Mutational analysis of a minibinder against a hemerythrin family protein

Target, a hemerythrin family protein from Xanthomonadaceae: MPPSELSAKDPLPAPAATGTPASIAALADLLARQAASGQPIPWSPALSVGIASIDAQHRVLLAYVNQLSGALARGQSAEVLGDVLHGLEAYTRLHFRHEERLFALHGWQESDDHAHGHRAFEAQLAGFGQRLAAGDATLAAEVLAFMIRWLADHILVDDIAYSGFLQERGVR

Starting binder, 74 residues: MTPEERRRARIARLTKRMNRYIDQMLERFEAAFPDDDDIADDGALDRFYAEPESARIIGNKERAIEQIHELQAQ

Backbone model:
């Protein structure tokens, strides 16, 4: 039984442990268990990268993950699940282009590696959307687990990597 | 139609509406920044999101998300 120990009110683990592979994996596992139960993942200061504009976009991405989790828990049709995934795909593209513009503007040296990760994620998400639209509603739980793990990695590892660089250049 | 069937139908309609707002915003973004290599200044992104039409689309999208979450919590 996936535990419902994480609820909308439960705090996330302390941020001091984030950034190591074991602590990120443990956080991703806890969030995946909460989402599988249909419980929304609350925003927490532990998810902040220290840049308000980026945090706001990450909050929207988290809201889409919660929408997918809720749609699965309520037994929404494959069409509805596909529509949620489309919106997630579209907003992720907007978010990635926003980050990539910031990198280009400020000359961040790791920008190519970061953008490569963005392209890989976009391709996987589009692939999931196509498979789900073809009628495999059980795929949506697999997509949800993938999204939660990616969101944890993206926020806590990939985006933290640029946070100090951009903050030193006045990005807020 | 049962209450649960009505809830599912409302969620489905709100999801499609939310997607239209996101698609509009992406289209506006790509029109405003058609070349990834041609960045004017760091204020251009802030101004784009502050435009009345961008703010309207974002607000409508957020309202749709909130309504969906409320219905899913029932």
């Amino acid at each position: 039984m996936p535990p419902s120990e994480l609820s909308a009110k439960d705090p996330l683990p302390a941020p001091a442990a984030t950034g190591t592979p074991a602590s990120i994996a443990a956080l991703a596992d806890l969030l995946a268990r909460q989402a599988a139960s249909g419980q929304p993942i609350p925003w927490s200061p532990a998810l902040s990268v220290g840049i308000a504009s980026i945090d706001a976009q990450h909050r929207v991405l988290l809201a889409y993950v919660n929408q997918l989790s809720g749609a699965l828990a309520r037994g929404q049709s494959a069409e509805v699940l596909g529509d949620v995934l489309h919106g997630l795909e579209a907003y992720t593209r907007l978010h990635f282009r926003h980050e990539e513009r910031l990198f280009a503007l400020h000359g961040w040296q790791e920008s190519d590696d970061h953008a490569h990760g963005h392209r890989a994620f976009e391709a996987q998400l589009a692939g999931f959307g196509q498979r789900l639209a073809a009628g495999d509603a059980t795929l949506a739980a697999e997509v949800l687990a993938f999204m939660i793990r990616w969101l944890a990695d993206h926020i806590l590892v990939d985006d933290i990597a640029y946070s100090g660089f951009l903050q030193e250049r006045g990005v807020r | 139609m049962t209450p649960e069937e009505r809830r599912r139908a409302r969620i489905a309609r709100l999801t499609k509406r939310m997607n239209r707002y996101i698609d509009q915003m992406l289209e506006r973004f790509e029109a405003a920044f058609p070349d990834d290599d041609d960045i004017a200044d760091d204020g251009a992104l802030d101004r784009f999101y502050a435009e009345p039409e961008s703010a309207r689309i974002i607000g409508n999208k957020e309202r749709a998300i909130e309504q969906i979450h409320e219905l899913q919590a029932q």

The site was a largely helical face of the target. Binder helix 1 ran from the target's R74 and Q76, past the acidic E79 and D83, and across a hydrophobic patch formed by Y64, A90, Y91 and L94. The following loop and helix 2 met the target's H98, R101, L102 and L105, while helix 3 lay against A63, Q67 and G70. All structures and binding effects described here were computed and would need confirmation by experiment. Each variant was made from, and compared with, the best design so far, termed the baseline.

(1) L26Y was predicted to impair binding severely. The leucine, in binder helix 1, had packed against the target's R93 and L94. The variant could not be placed reliably on the target, so its contacts are unknown, but a larger, rigid ring may have fitted this space poorly.

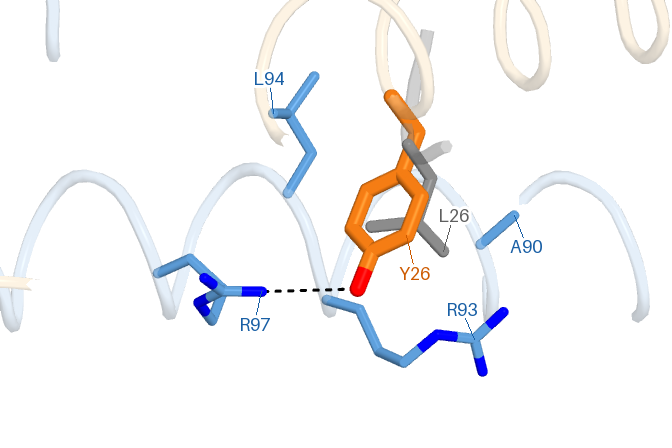
L26Y beside the target's A90, R93, L94 and R97, with the old side chain in gray, the new one in orange and target residues in blue. The close-ups each come from a single predicted structure, whose polar contacts are dashed; only those that persist from model to model count as bonds in the text.

(2) With M18R, the modelled interface improved. The methionine in helix 1 had only rested against the target's Y64, whereas arginine kept that packing and added hydrogen bonds to Y64 and Q67. Its long stem and polar tip probably suited a spot offering both an aromatic surface and hydrogen-bond partners. This variant became the baseline.

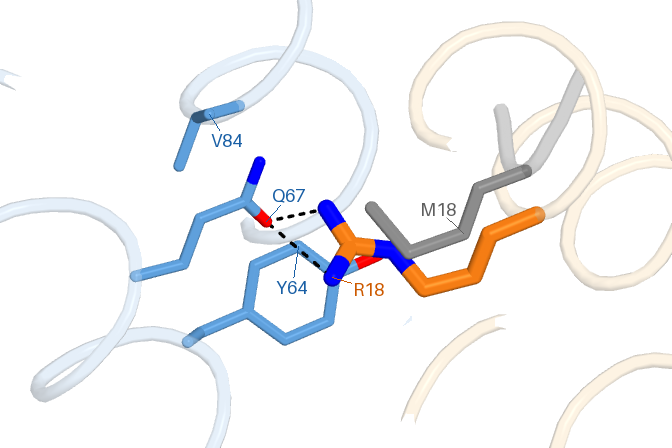
M18R with the target's Y64, Q67 and V84.

(3) R7G/L26F caused a large deterioration of the modelled interface. Glycine gave up the arginine's contact with the target's R74, and phenylalanine retained R93 and L94 but lost the leucine's packing on A90. Glycine can destabilize a helix, and an aromatic at 26 had already fared badly, so either mutation could have been responsible.

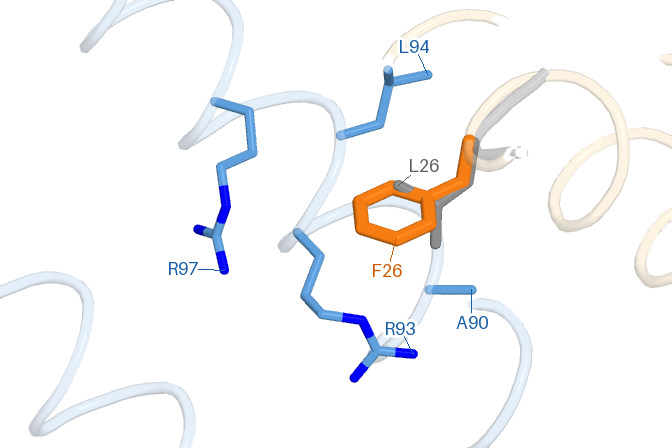
L26F with the target's A90, R93, L94 and R97.

(4) Q72E was predicted to weaken binding greatly. This helix 3 glutamine had packed on the target's Q67 and G70 and hydrogen-bonded to the backbone of N66, while its own backbone bonded to R74. Glutamate only grazed Q67 and R74. A carboxylate is costlier to shield from water than an amide and cannot donate hydrogen bonds, which may explain its withdrawal.

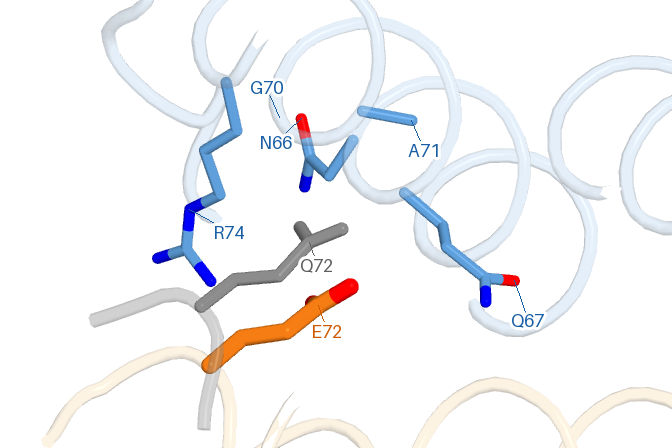
Q72E with the target's N66, Q67, G70, A71 and R74.

(5) The modelled interface deteriorated sharply with I22L/L45Y. I22, in helix 1, had sat on the target's Y64, A90 and Y91, and L45, in helix 2, on R101 and L102. No dependable binding arrangement emerged. Altered branching at 22 or added bulk at 45 might have disturbed the packing, but their effects could not be separated.

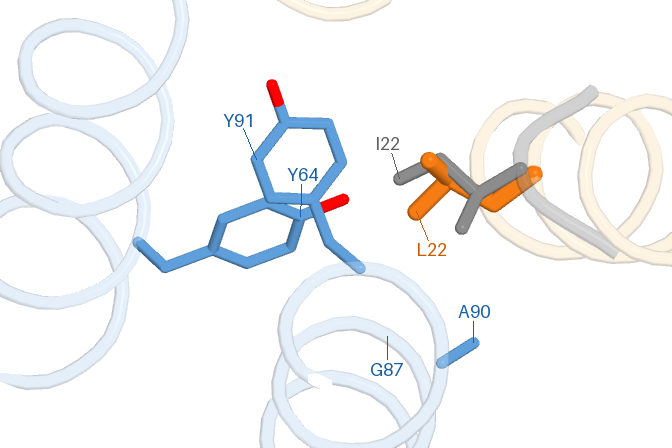
I22L with the target's Y64, G87, A90 and Y91.

(6) E30Y was predicted to impair binding substantially. The helix 1 glutamate had made only marginal contact with the target's R93, and the variant had no well-defined position on the target. So light a contact does not explain the result, although removing an acid near the target's R93 and R97 may have cost some electrostatic attraction.

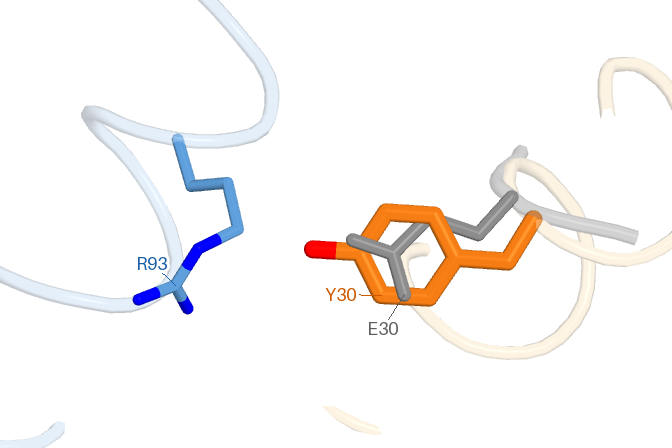
E30Y near the target's R93, with the variant laid onto the earlier design's pose.

(7) For A73R, the modelled interface deteriorated markedly. Both side chains at this helix 3 position merely brushed the target's R74. Nearby, binder I65 lost the target's V60, and binder Q72 lost N66 and G70. The added positive charge may have unsettled helix 3 near R74, though the direct contacts offered no explanation.

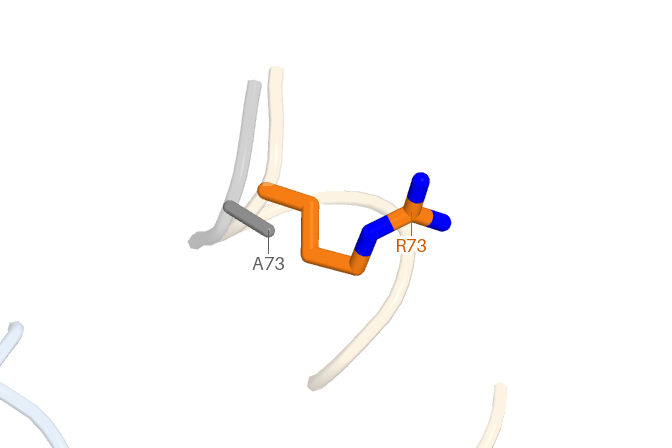
A73R, with no target residue close enough to be drawn.

(8) F33Y was predicted to impair binding heavily. Like the phenylalanine in this loop, tyrosine packed on the target's R101 and bonded to it through the backbone. The losses lay in binder helix 1, between E4 and the target's R74, D23 and H86, and M25 and L94. Why one hydroxyl should have such distant effects was unclear.

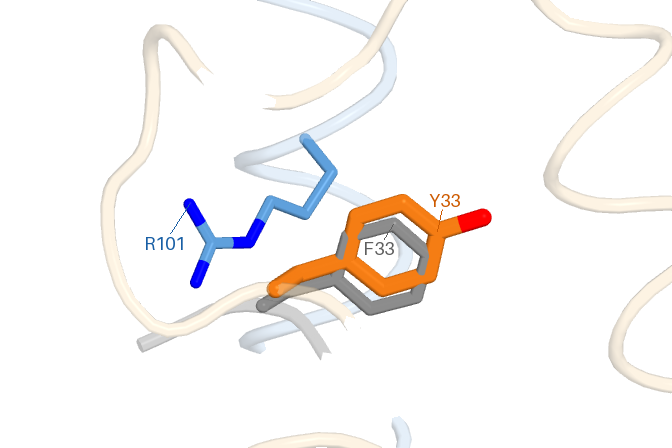
F33Y with the target's R101.

(9) L45T/I68V brought a large decline in the modelled interface. Threonine traded the leucine's packing on the target's R101 and L102 for a hydrogen bond to R101, while valine, in helix 3, still touched Q67. Binder F29 also lost its packing on R101, and Y49 its bond to H98. Reduced hydrophobic coverage was a plausible cause, but neither mutation was tested alone.

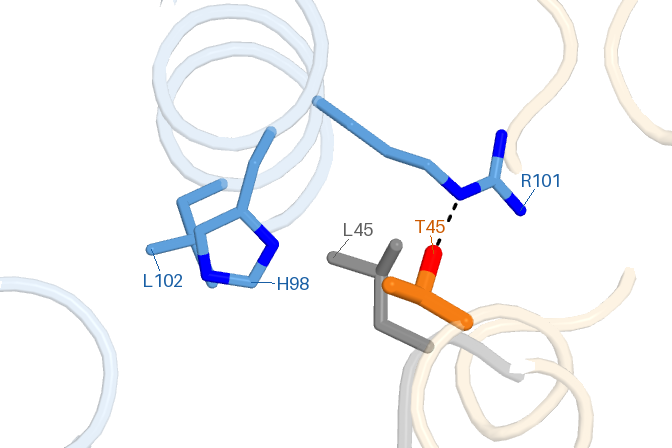
L45T with the target's H98, R101 and L102.

(10) Predicted binding was greatly impaired by T15I/D42E. In helix 1, isoleucine kept the packing on the target's D83 but lacked the hydroxyl with which threonine had bonded to Q67. The longer acid at loop position 42 reached the target's H106, where aspartate had only skimmed L105. Binder E4 and R8 lost contacts with R74 and Q76, respectively. The missing hydrogen bond may have mattered, although D42E could also have contributed.

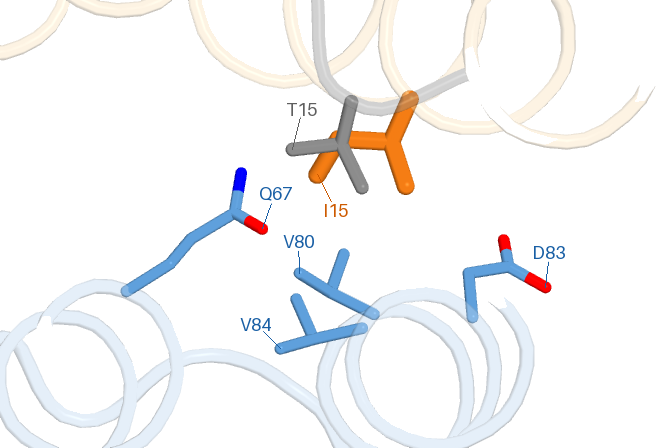
T15I with the target's Q67, V80, D83 and V84.

(11) R7Y was predicted to improve binding. Near the start of helix 1, the arginine had placed a positive charge against the target's R74. Tyrosine removed that pairing and packed on both R74 and Q76, while binder E30 gained a salt bridge to the target's R97 and K16 lost one to E79. Relief of repulsion may have helped, but the concurrent shifts left the cause uncertain. The mutation joined M18R in the baseline.

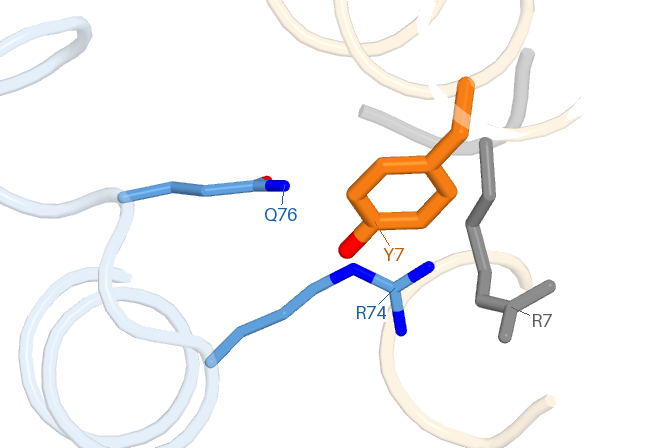
R7Y with the target's R74 and Q76.

(12) The modelled interface improved with I22V/K61F. Valine kept the target's A90 and Y91 but released Y64. In helix 3, where lysine had scarcely reached V60 and Y91, phenylalanine packed against V60, Y64 and Y91. Binder R18 lost its hydrogen bond to Y64, while K16 regained its salt bridge to E79. The ring probably covered the hydrophobic patch better, perhaps using room left by the smaller valine, but credit belongs to the pair. Both mutations were carried forward.

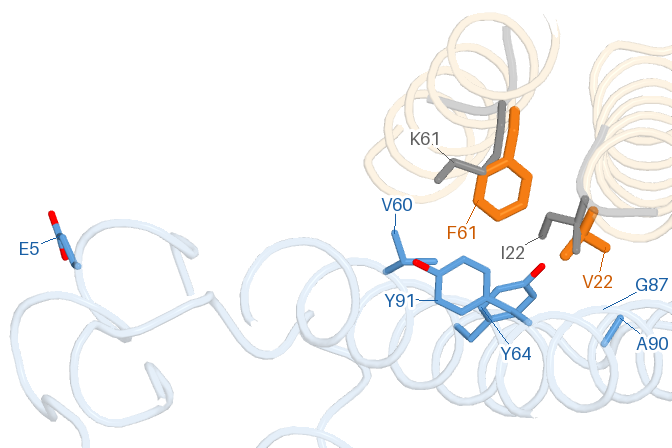
I22V/K61F with the target's E5, V60, Y64, G87, A90 and Y91.

(13) A12K left predicted binding essentially unchanged. The helix 1 alanine had hardly touched the target's V80, whereas lysine packed on it and formed a salt bridge with E79. Exposed salt bridges often contribute little, and binder K16 already engaged E79. The baseline was retained.

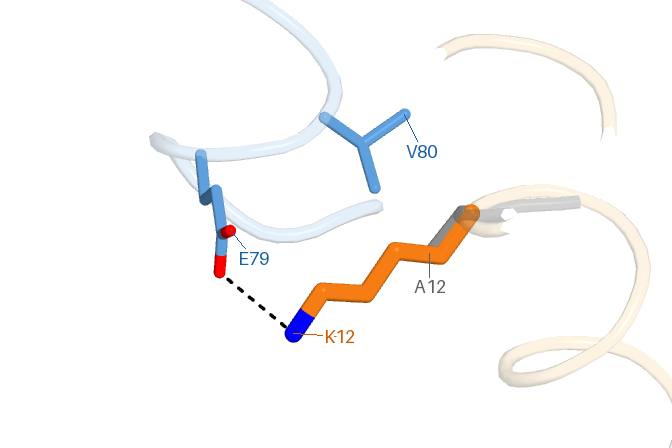
A12K with the target's E79 and V80.

(14) With I68L, the modelled interface deteriorated severely. Isoleucine had packed on the target's Q67, but leucine made no persistent contact. Binder E4 and Y7 lost the target's R74, and R8 its bond to Q76, while binder I58 came to rest on V60 and Y91. This suggested that the binder had shifted, perhaps because branching close to the backbone had helped seat helix 3.

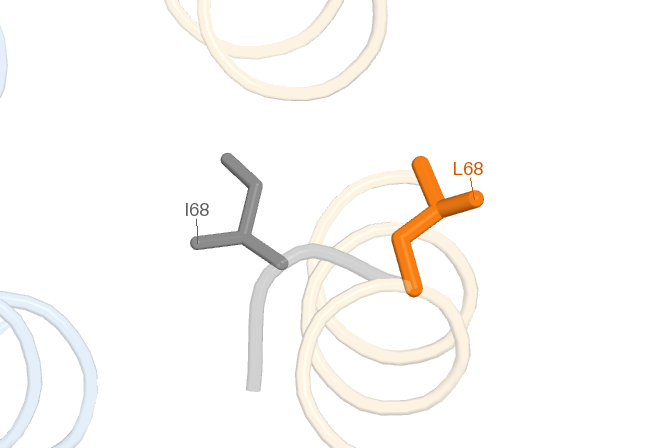
I68L, with the old binder laid onto the new pose and no target residue close enough to be drawn.

(15) I11A/K16L was predicted to impair binding. In helix 1, I11 had only lightly contacted the target's Q67, Q76 and V80, and alanine retained just a trace of contact with Q76. K16 had formed salt bridges with both E79 and D83, whereas leucine merely packed on D83. Leaving these acids without that positive partner was a likely cost, although I11A may have shared in it.

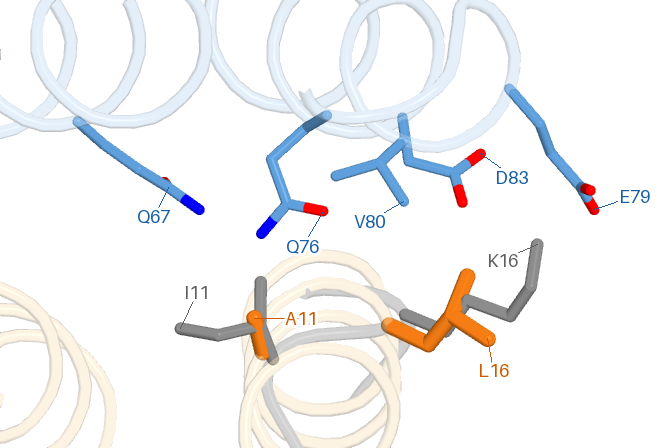
I11A/K16L with the target's Q67, Q76, E79, V80 and D83.

(16) Under Y7D, the modelled interface held roughly steady. Tyrosine had packed on the target's R74, which aspartate hardly reached, and binder E4 lost its salt bridge to the same arginine. Neither contact therefore appeared essential, though the new negative charge may have offered some compensation. Y7 stayed in the baseline.

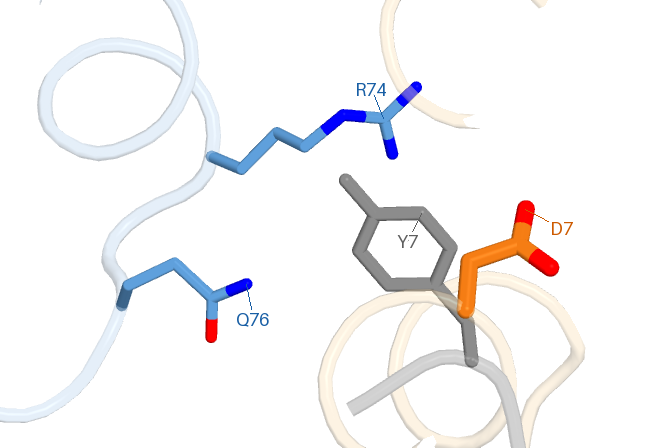
Y7D with the target's R74 and Q76.

(17) D41M was predicted to impair binding considerably. Methionine packed on the target's L105, which the loop aspartate had only just reached, and binder Y49 gained contacts with L94. At the far end of the site, however, binder E4, Y7 and R8 all lost interactions with R74. The new hydrophobic contact may have come at the price of a less favorable overall placement.

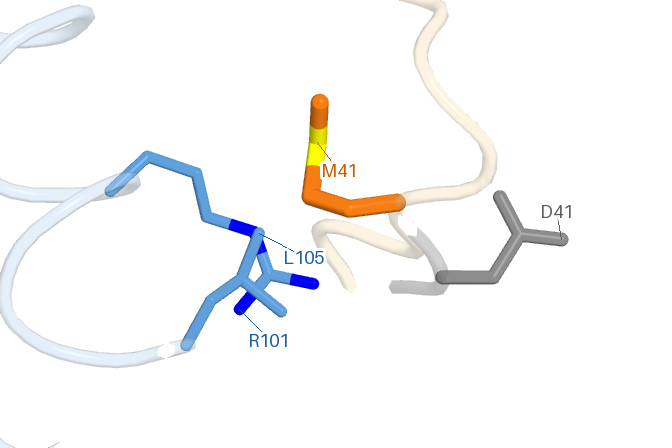
D41M with the target's R101 and L105.

(18) Y7R/A40E made no appreciable difference to predicted binding. The restored arginine again sat near the like charge of the target's R74, while glutamate at loop position 40, like alanine, only brushed L105. Either A40E offset the reversion or position 7 mattered less in this baseline than it had earlier. Neither mutation was kept.

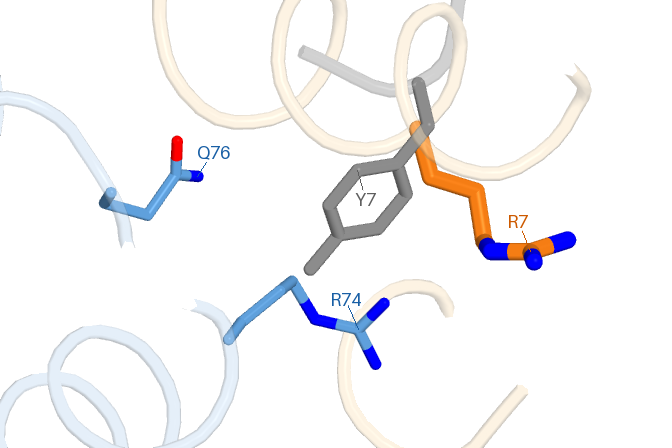
Y7R with the target's R74 and Q76.

The best design was variant 12, carrying R7Y/M18R/I22V/K61F. It had a confidently modelled interface and was predicted to bind far better than the starting design.

Final binder: MTPEERYRARIARLTKRRNRYVDQMLERFEAAFPDDDDIADDGALDRFYAEPESARIIGNFERAIEQIHELQAQ

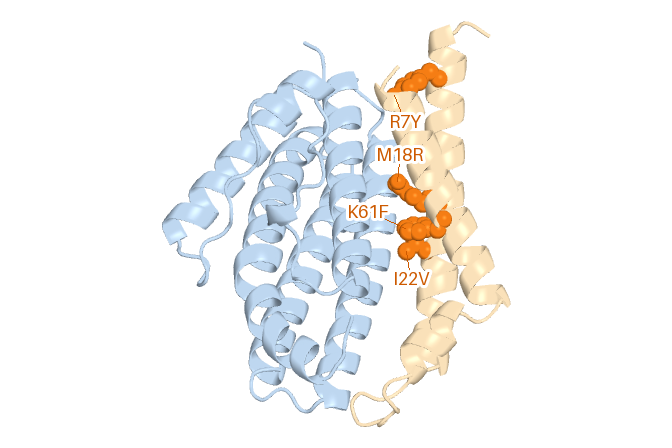
The final complex, with the target in pale blue, the binder in pale orange and side chains that differ from the start as orange spheres.

Overall, the predictions favored a hydrophobic center bordered by polar contacts. Binder V22 and F61, adopted together, covered the target's V60, Y64, A90 and Y91, and M25, L26 and F29 continued the packing over L94. Beside this patch, arginine was favored at binder position 18, where it could both pack on Y64 and bond to Q67. Isoleucine at 68 and glutamine at 72 were preferred against Q67, and phenylalanine at 33 against R101. Evidence from paired mutations also supported a hydroxyl at 15 for Q67, a positive charge at 16 for E79 and D83, and leucine at 45 for L102. Position 7 was more permissive, with tyrosine favored in one baseline but charged residues tolerated in a later one.

The predictions argued against aromatics at binder positions 26 and 30, an acid at 72, arginine at 73 and methionine at 41. Even conservative mutations such as F33Y and I68L were costly, and extra peripheral contacts did not by themselves improve the modelled interface.